The target is a lysozyme from an unclassified Caudoviricetes phage: MKSGMNSEGLEVSGLDYFKQRVSDAFRIEKGSIPTARAYGSRLGELVDRNVDEDFQMSVYERILEAFEEPENDLLDGKLKTVSISTEGNKTLISVRCVFNGQDVELKGLTYE

The starting nanobody, numbered sequentially rather than by an antibody scheme, is: EVQLVESGGGLVQAGGSLRLSCVASGIPVELHRLAWYRQPPGNERDWVATIYEILEMYADSVKGRFTVSRDNAKNTLYLQMNSLEPEDTATYYCWDYNSGIWGQGTLVTVSS

Predicted complex (target, then binder):
């Protein structure tokens, strides 16, 4: 079972660790870690302008890229659905995956 | 020839539910960007939801209440509408972005 540490220094494993790995991959800019240049996502490249369909398609494309990147260590989850909406001026991302045979939903993912 | 045919509209009381169907001919629904739009009486046609690959996108006014989906074996797009409100009264259309074809529409009336 994969495990790591959360921001409080406590061990996290299984589904909770998978959720953390997704969140971290979305928030860390690809190329920003010199020893792991492929790690992260290009979500940070999107300039927050009008949140229209073209912008949301760009978000979708970068989410797929992040899940397909082996250095992000997300391949133990199978991506099933990506849902994108807004709240105020923020883009809200929800992802549904199959992880260890279980349907799971990760809500409120951000890329700031 | 591309053809989209909506059905499932009707009269429903506030708080109720309906499921709309859009049967497609001449296109594979699993490969196209498809959307639901609605036109309230006397108003412009408004975007409701889009589905493309594993992406689902929703207008703020319907998120959490409406769900877009499809059945590839039946070549059909669906809109599940829950917690309906009088403001949801409109003619609902399906739209295929790839072909530029609209369906004929199905009327939904929500009474208080």
């Amino acid at each position: 079972m994969k495990s790591g540490m959360n921001s409080e220094g406590l061990e996290v494993s299984g589904l909770d660790y998978f959720k953390q790995r997704v969140s971290d991959a979305f928030r860390i800019e690809k190329g920003s870690i010199p020893t792991a240049r492929a790690y992260g996502s290009r979500l940070g490249e999107l300039v927050d302008r009008n949140v229209d369909e073209d912008f949301q398609m760009s978000v979708y494309e970068r989410i797929l890229e992040a899940f397909e990147e082996p250095e992000n260590d997300l391949l133990d989850g199978k991506l099933k659905t990506v849902s994108i909406s807004t709240e105020g001026n923020k883009t809200l991302i929800s992802v549904r995956c199959v992880f260890n045979g279980q349907d799971v939903e990760l809500k409120g993912l951000t890329y700031e | 020839e591309v053809q989209l045919v909506e059905s499932g509209g009707g009269l429903v009381q506030a708080g109720g539910s309906l499921r709309l169907s859009c049967v497609a001919s001449g296109i594979p629904v699993e490969l196209h960007r498809l959307a639901w739009y609605r036109q309230p009486p006397g108003n412009e046609r408004d975007w409701v939801a889009t589905i493309y690959e594993i992406l689902e996108m929703y207008a703020d006014s319907v998120k959490g209440r409406f769900t877009v989906s499809r059945d590839n074996a039946k070549n059909t797009l669906y809109l599940q509408m829950n917690s309906l409100e009088p403001e949801d009264t409109a003619t609902y259309y399906c739209w295929d972005y790839n072909s530029g074809i609209w369906g004929q529409g199905t009327l939904v009336t929500v009474s208080s």

All structures and outcomes here are computed predictions, not laboratory measurements.

Under E56L, in the binder's CDR2, the predicted affinity hardly moves. The glutamate rests against target T81 and makes main-chain hydrogen bonds with V82 and I84 in the same target strand. Leucine preserves all of this, although binder I54 loses its side-chain contact with target V82. Pairing through the backbone needs no carboxylate, which may be why the swap is tolerated here. The starting design remains the incumbent, the best so far and the parent of the next mutant.

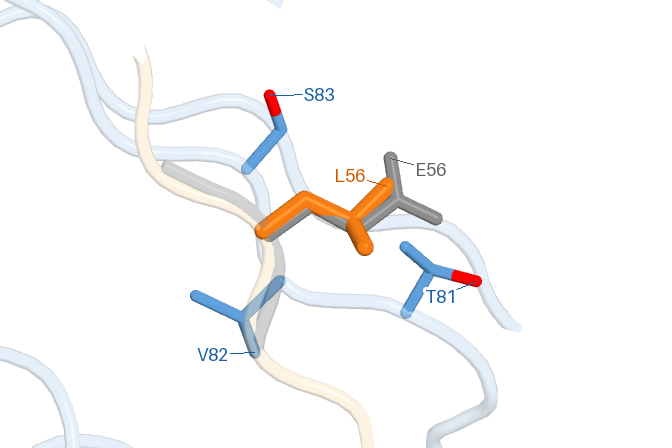
E56L, with the old side chain in gray, the new one in orange, and target T81, V82 and S83 in blue. Dashes in these pictures mark polar contacts in a single prediction; a bond that most other predictions lack is treated as absent in the text.

Set against the incumbent, the CDR1 mutant R33E is predicted to bind worse. The arginine forms a salt bridge with target E53 and lies against target M57, both helical residues. Glutamate gives up both contacts and puts a negative charge beside the target's own. Binder E56 gains a hydrogen bond to target S83, and binder K63 a salt bridge with target E87, but these apparently cannot offset turning an attraction into a repulsion.

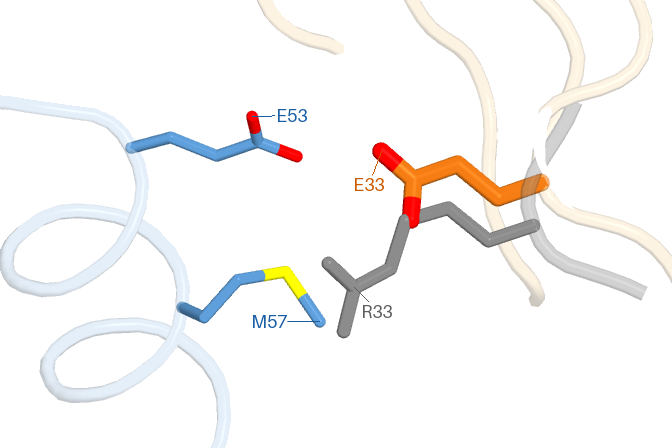
R33E beside target E53 and M57.

With R33K/L55A/Y97D, affinity is expected to increase greatly. Lysine keeps the salt bridge with target E53. In CDR2, L55 reaches across target M57, Y60, V82 and I84, whereas alanine meets only Y60. Position 97, in CDR3, has no consistent target contact before or after.

The neighbors adjust too. Binder W47 now meets target E53, binder M57 trades target E53 for Y60, and the backbone of binder Y58 hydrogen-bonds to target Q56. Binder I54 loses its packing against target V82, and binder K63 its hydrogen bond to target T86. A smaller residue at 55 may let the loop seat better, but this mutant alone cannot divide the credit. All three swaps are carried into the new incumbent.

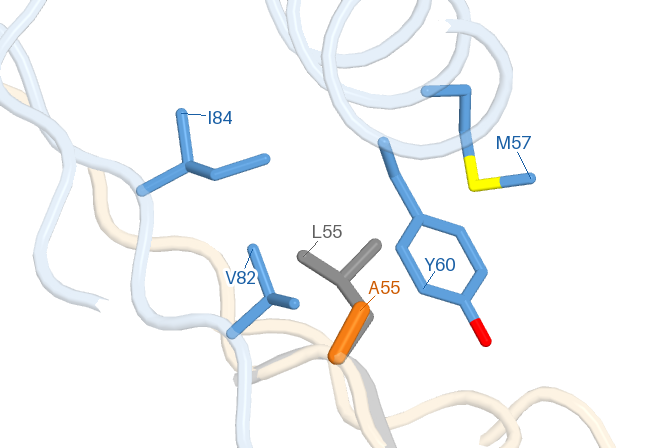
L55A with target M57, Y60, V82 and I84.

Per the model, E53I/I54R/M57Y, all in CDR2, probably lowers affinity sharply. In the incumbent, these residues all touch target Y60. Binder E53 also hydrogen-bonds to it, I54 lies against target L79 and K80, and binder M57 extends to target Q56, M57 and I84. The mutant cannot be placed reliably, so there are no new contacts to read. Losing the hydrogen bond, bringing arginine near target K80 and crowding position 57 with a ring are all plausible costs.

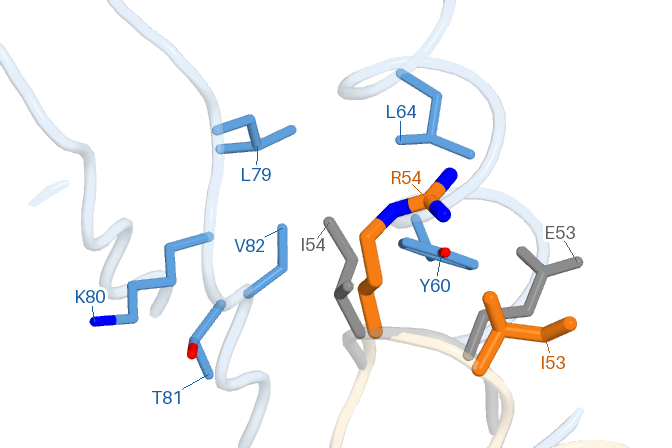
I54R and E53I laid onto the earlier design's pose, near target Y60, L64, L79 and K80.

Y52R/I54V/E56K, also in CDR2, is a probable large impairment in modelled binding. Binder Y52 normally covers target M57 and Y60, while I54 and E56 pair with the target strand's backbone. The swaps replace an aromatic face with a charge, shorten a hydrophobic side chain and reverse a charge along the strand. No dependable complex emerges, so which change does the damage is unresolved.

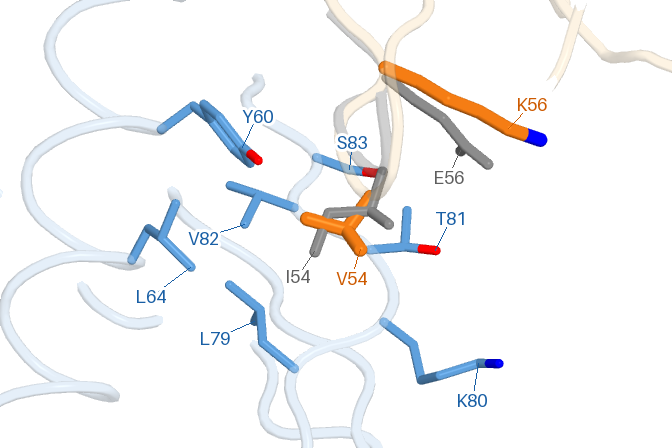
I54V and E56K with target Y60, L64 and the stretch from L79 to S83.

E56L, made this time on the R33K/L55A/Y97D incumbent, leaves a weaker binder in the prediction. Leucine still touches target T81 and pairs with V82, but the main-chain hydrogen bond with target I84 is gone. Binder M57 also loses target Y60, and binder K63 loses target L92. A swap that was neutral in the starting design now has a cost, perhaps because the adjusted loop depends more on glutamate to stay aligned with the strand. E56 stays.

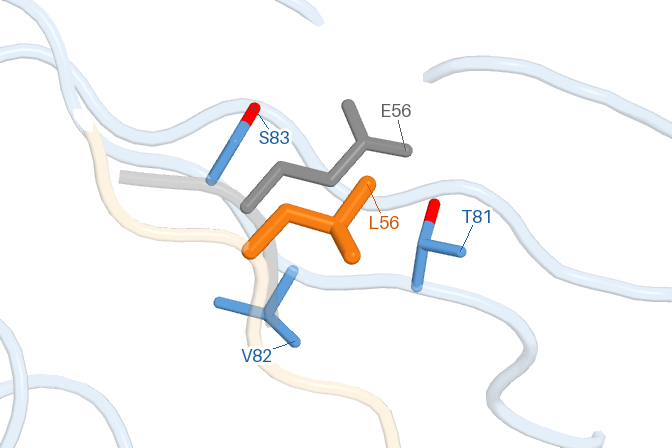
E56L in the R33K/L55A/Y97D background, beside target T81, V82 and S83.

Under Y58H, further along CDR2, the computed affinity stays about level. Tyrosine uses its backbone to hydrogen-bond with target Q56 and I84, and histidine does the same, adding a side-chain bond to the I84 backbone. Meanwhile binder M57 loses contact with target Y60, and binder K63 with target T86. The position seems to work mainly through its main chain, which either ring can support. The incumbent keeps Y58.

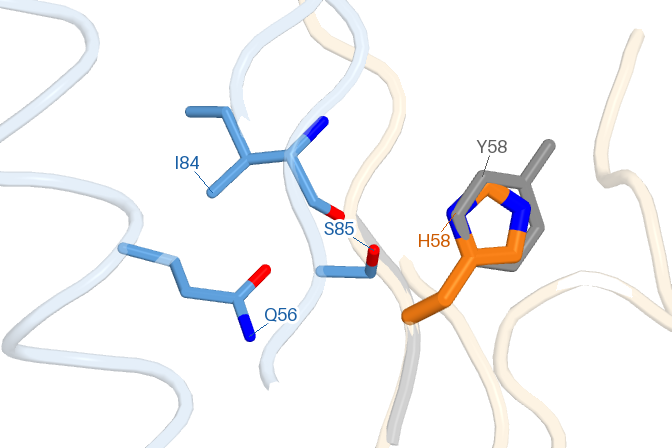
Y58H with target Q56, I84 and S85.

Compared with the incumbent, binder E53V comes out worse in predicted binding. The glutamate both lies against target Y60 and hydrogen-bonds to it, while valine only grazes that residue. A tyrosine offers a hydroxyl as well as a ring, and a short nonpolar side chain probably lacks the reach and the acceptor to make use of them. The swap is dropped.

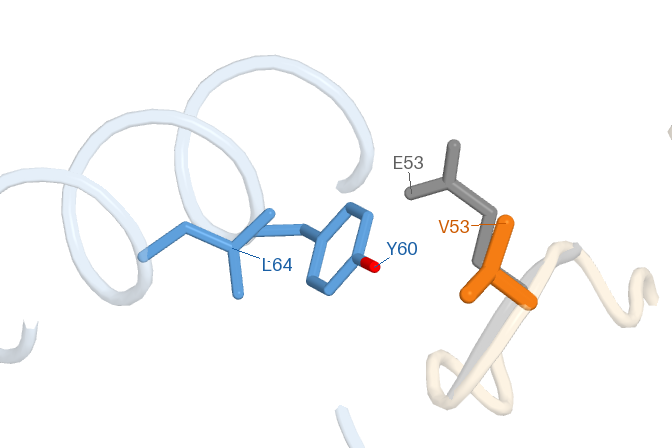
E53V near target Y60 and L64.

With M57L in the binder, affinity is expected to increase. Methionine touches target Q56, M57 and Y60 on the helical side and I84 on the strand. Leucine keeps these except for Y60, and binder Y52 also lets go of that tyrosine, so the contacts alone do not explain the gain. Leucine is similarly hydrophobic but less flexible, and may simply fit better between helix and strand. This mutant becomes the incumbent.

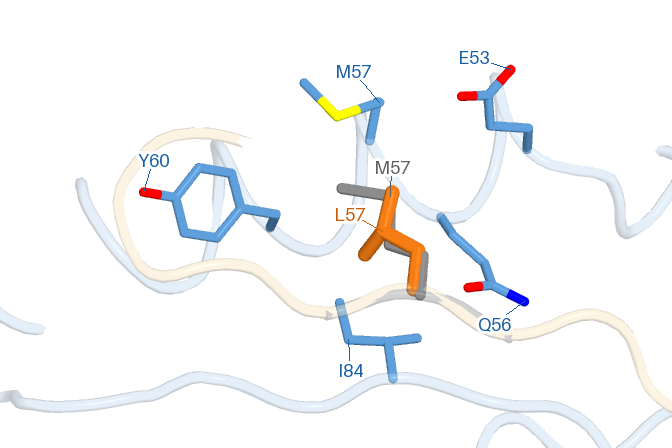
M57L among target E53, Q56, M57, Y60 and I84.

According to the model, E56Y/L57D/Y58G probably cuts affinity severely. These consecutive binder residues hold the backbone pairing with target V82 and I84, the hydrogen bond from E56 to target S83, and the leucine's contact with target Q56, M57 and I84. The mutant has no trustworthy binding geometry. Aspartate would bring a charge into a largely nonpolar site and glycine could loosen the paired backbone, but neither effect can be separated from that of the new tyrosine.

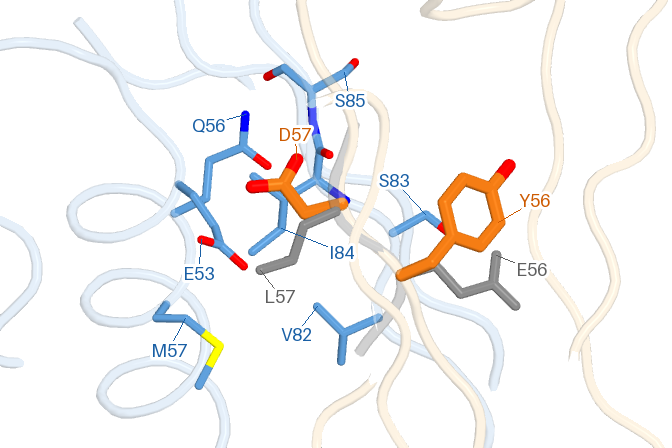
E56Y and L57D overlaid on the earlier design's pose, with target Q56, M57, S83 and I84.

On this target, E53R/L57V/Y58H is a large predicted impairment. Arginine only brushes target Y60 and L64, without the glutamate's hydrogen bond. Valine still touches target Q56 and M57 but falls short of I84. Histidine keeps the backbone bond to target Q56 and loses the one with I84, and binder K63 comes away from target S85, E87 and L92. It looks as though the binder is peeling off the strand. Since Y58H alone was about neutral earlier, suspicion falls on the other swaps or on the combination.

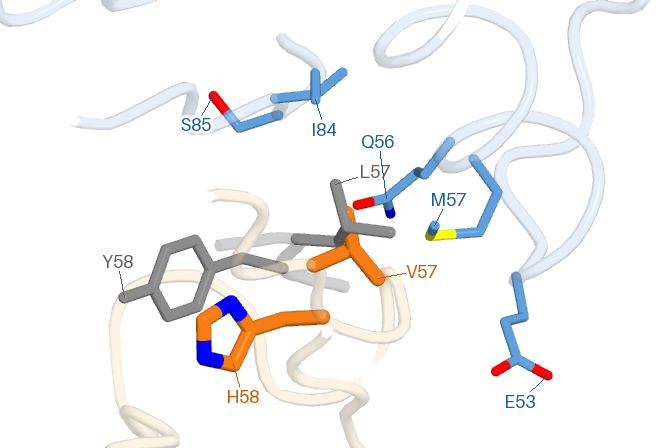
L57V and Y58H with target Q56, M57, I84 and S85.

S99N leaves the nanobody an about equally good binder, as modelled. Neither serine nor asparagine at this CDR3 position makes a lasting contact with the target, so exchanging one small polar residue for another presumably has little to act on. The incumbent keeps its serine.

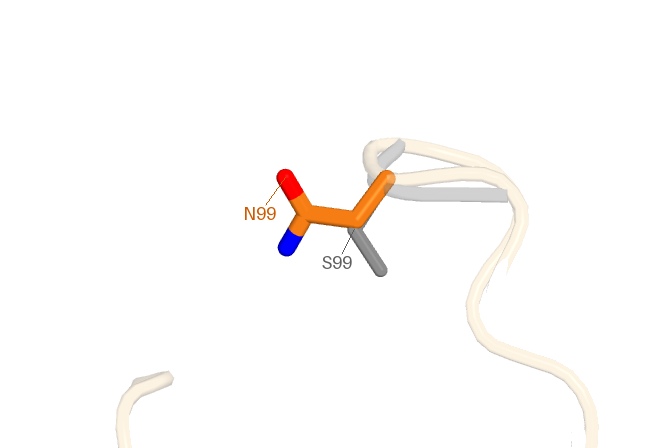
S99N, with no target residue close enough to be drawn.

Under L57Q, the predicted affinity falls steeply. The leucine sits against target Q56, M57 and I84, and with glutamine in its place the binder finds no reliable orientation. Because this is a single swap, the loss can be assigned to position 57. Glutamine is close in size to the methionine that was tolerated here, so polarity is the likelier problem: its amide would have to shed water beside the target's methionine and isoleucine, with little in return.

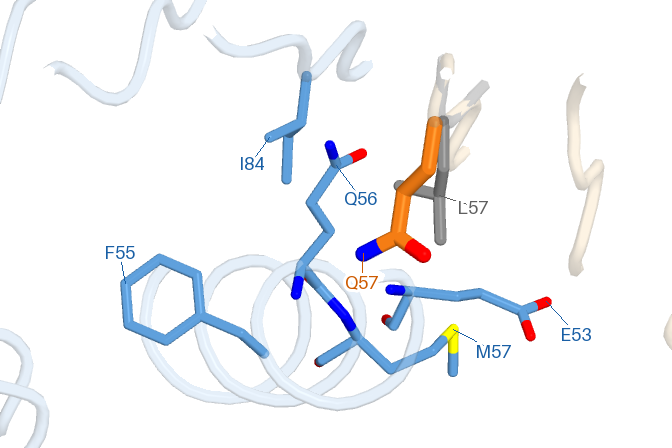
L57Q laid onto the earlier design's pose, among target E53, F55, Q56, M57 and I84.

Relative to the incumbent, E56Q/L57N/Y58I is computed to bind far worse. The original residues run along target V82, S83 and I84 and reach across to Q56, but the mutant's placement is too uncertain to say what survives. Asparagine puts another amide at 57, which by analogy with L57Q could be enough. Removing the charge at 56 or the ring at 58 may also contribute.

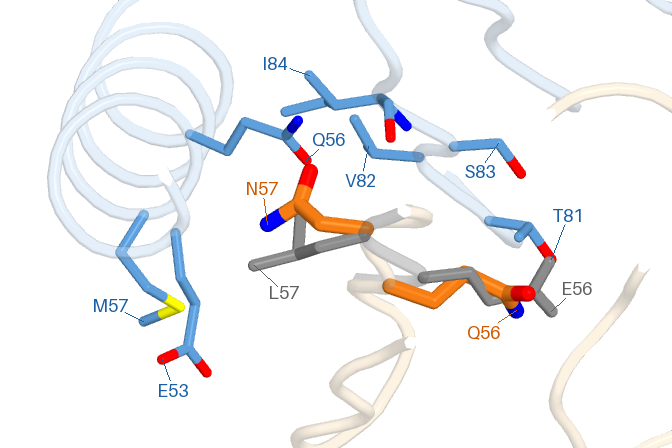
E56Q and L57N superimposed on the earlier design's pose, with target Q56, M57 and T81 through I84.

In the event of A55P/L57I/Y58G, affinity is expected to decrease greatly. In the incumbent, A55 touches target Y60, L57 bridges helix and strand, and Y58 pairs with target I84. The mutant yields no convincing complex, even though position 57 stays hydrophobic. Proline restricts the backbone, isoleucine branches close to it and glycine frees it, so together they may disturb the shape CDR2 needs for pairing.

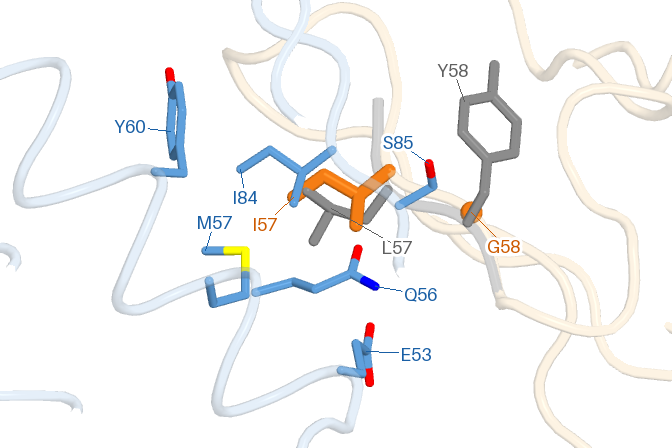
L57I and Y58G set onto the earlier design's pose, near target Q56, M57, Y60 and I84.

A55L, which restores the starting residue, leaves a far weaker binder in the prediction. Alanine touches only target Y60, while leucine again reaches target M57, V82 and I84 as well. The cost appears elsewhere: binder K33 loses target M57, and target E53 loses both its contact with binder W47 and its hydrogen bond from binder T50. The larger side chain probably acts as a wedge, gaining local contact while holding the neighboring binder surface off the helix. This reversal isolates position 55 and suggests that L55A mattered in the earlier triple swap. Alanine stays.

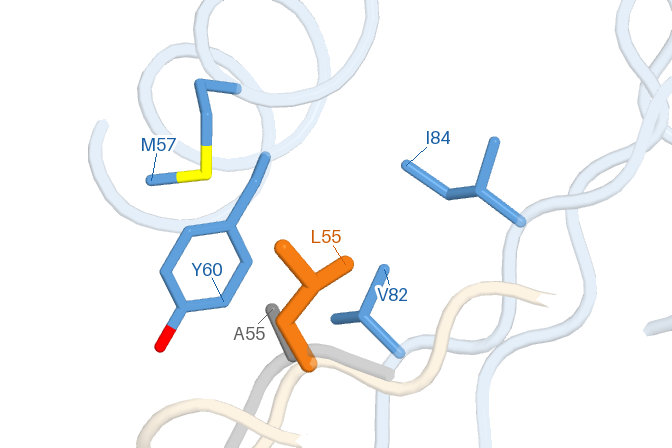
A55L with target M57, Y60, V82 and I84.

The best design overall is R33K/L55A/M57L/Y97D, predicted to bind far better than the start and with a confidently modelled interface: EVQLVESGGGLVQAGGSLRLSCVASGIPVELHKLAWYRQPPGNERDWVATIYEIAELYADSVKGRFTVSRDNAKNTLYLQMNSLEPEDTATYYCWDDNSGIWGQGTLVTVSS

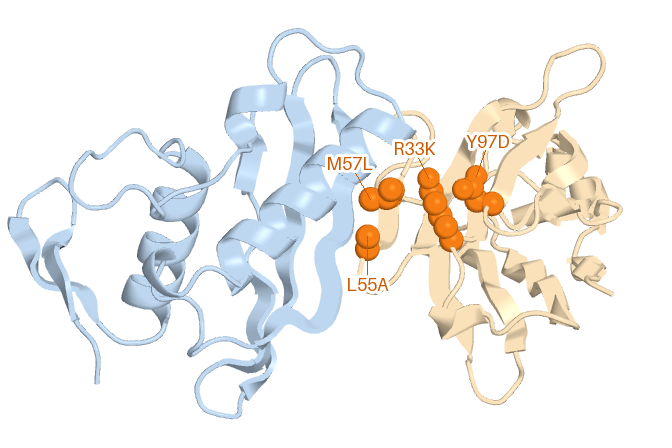
The whole final complex, with the target in pale blue, the binder in pale orange and the side chains that differ from the start as orange spheres.

The predictions favor a binder whose CDR2 pairs with the target strand at V82 and I84, through the backbone of positions 54, 56 and 58, while its side chains meet the helical face around target M57 and Y60. The clearest preferences are for a small residue at binder 55, alanine rather than leucine, and a hydrophobic one at 57, where leucine outdoes methionine. Glutamate is favored at binder 53, to hydrogen-bond with target Y60, and at 56, beside target T81 and S83. Position 58 accepts tyrosine or histidine. Binder Y52 and I54 supply nonpolar contact, though neither was changed alone.

Outside CDR2, the predictions favor a positive residue at binder 33 facing target E53, which binder W47 and T50 also engage, while framework K63 lies against the target from S85 to E87. The CDR3 positions tried make no stable contact, and Y97D may be only a passenger. The changes to avoid are a negative charge at 33, a short nonpolar residue at 53, bulk at 55, polarity at 57 and, less certainly, proline or glycine in the stretch that meets the strand.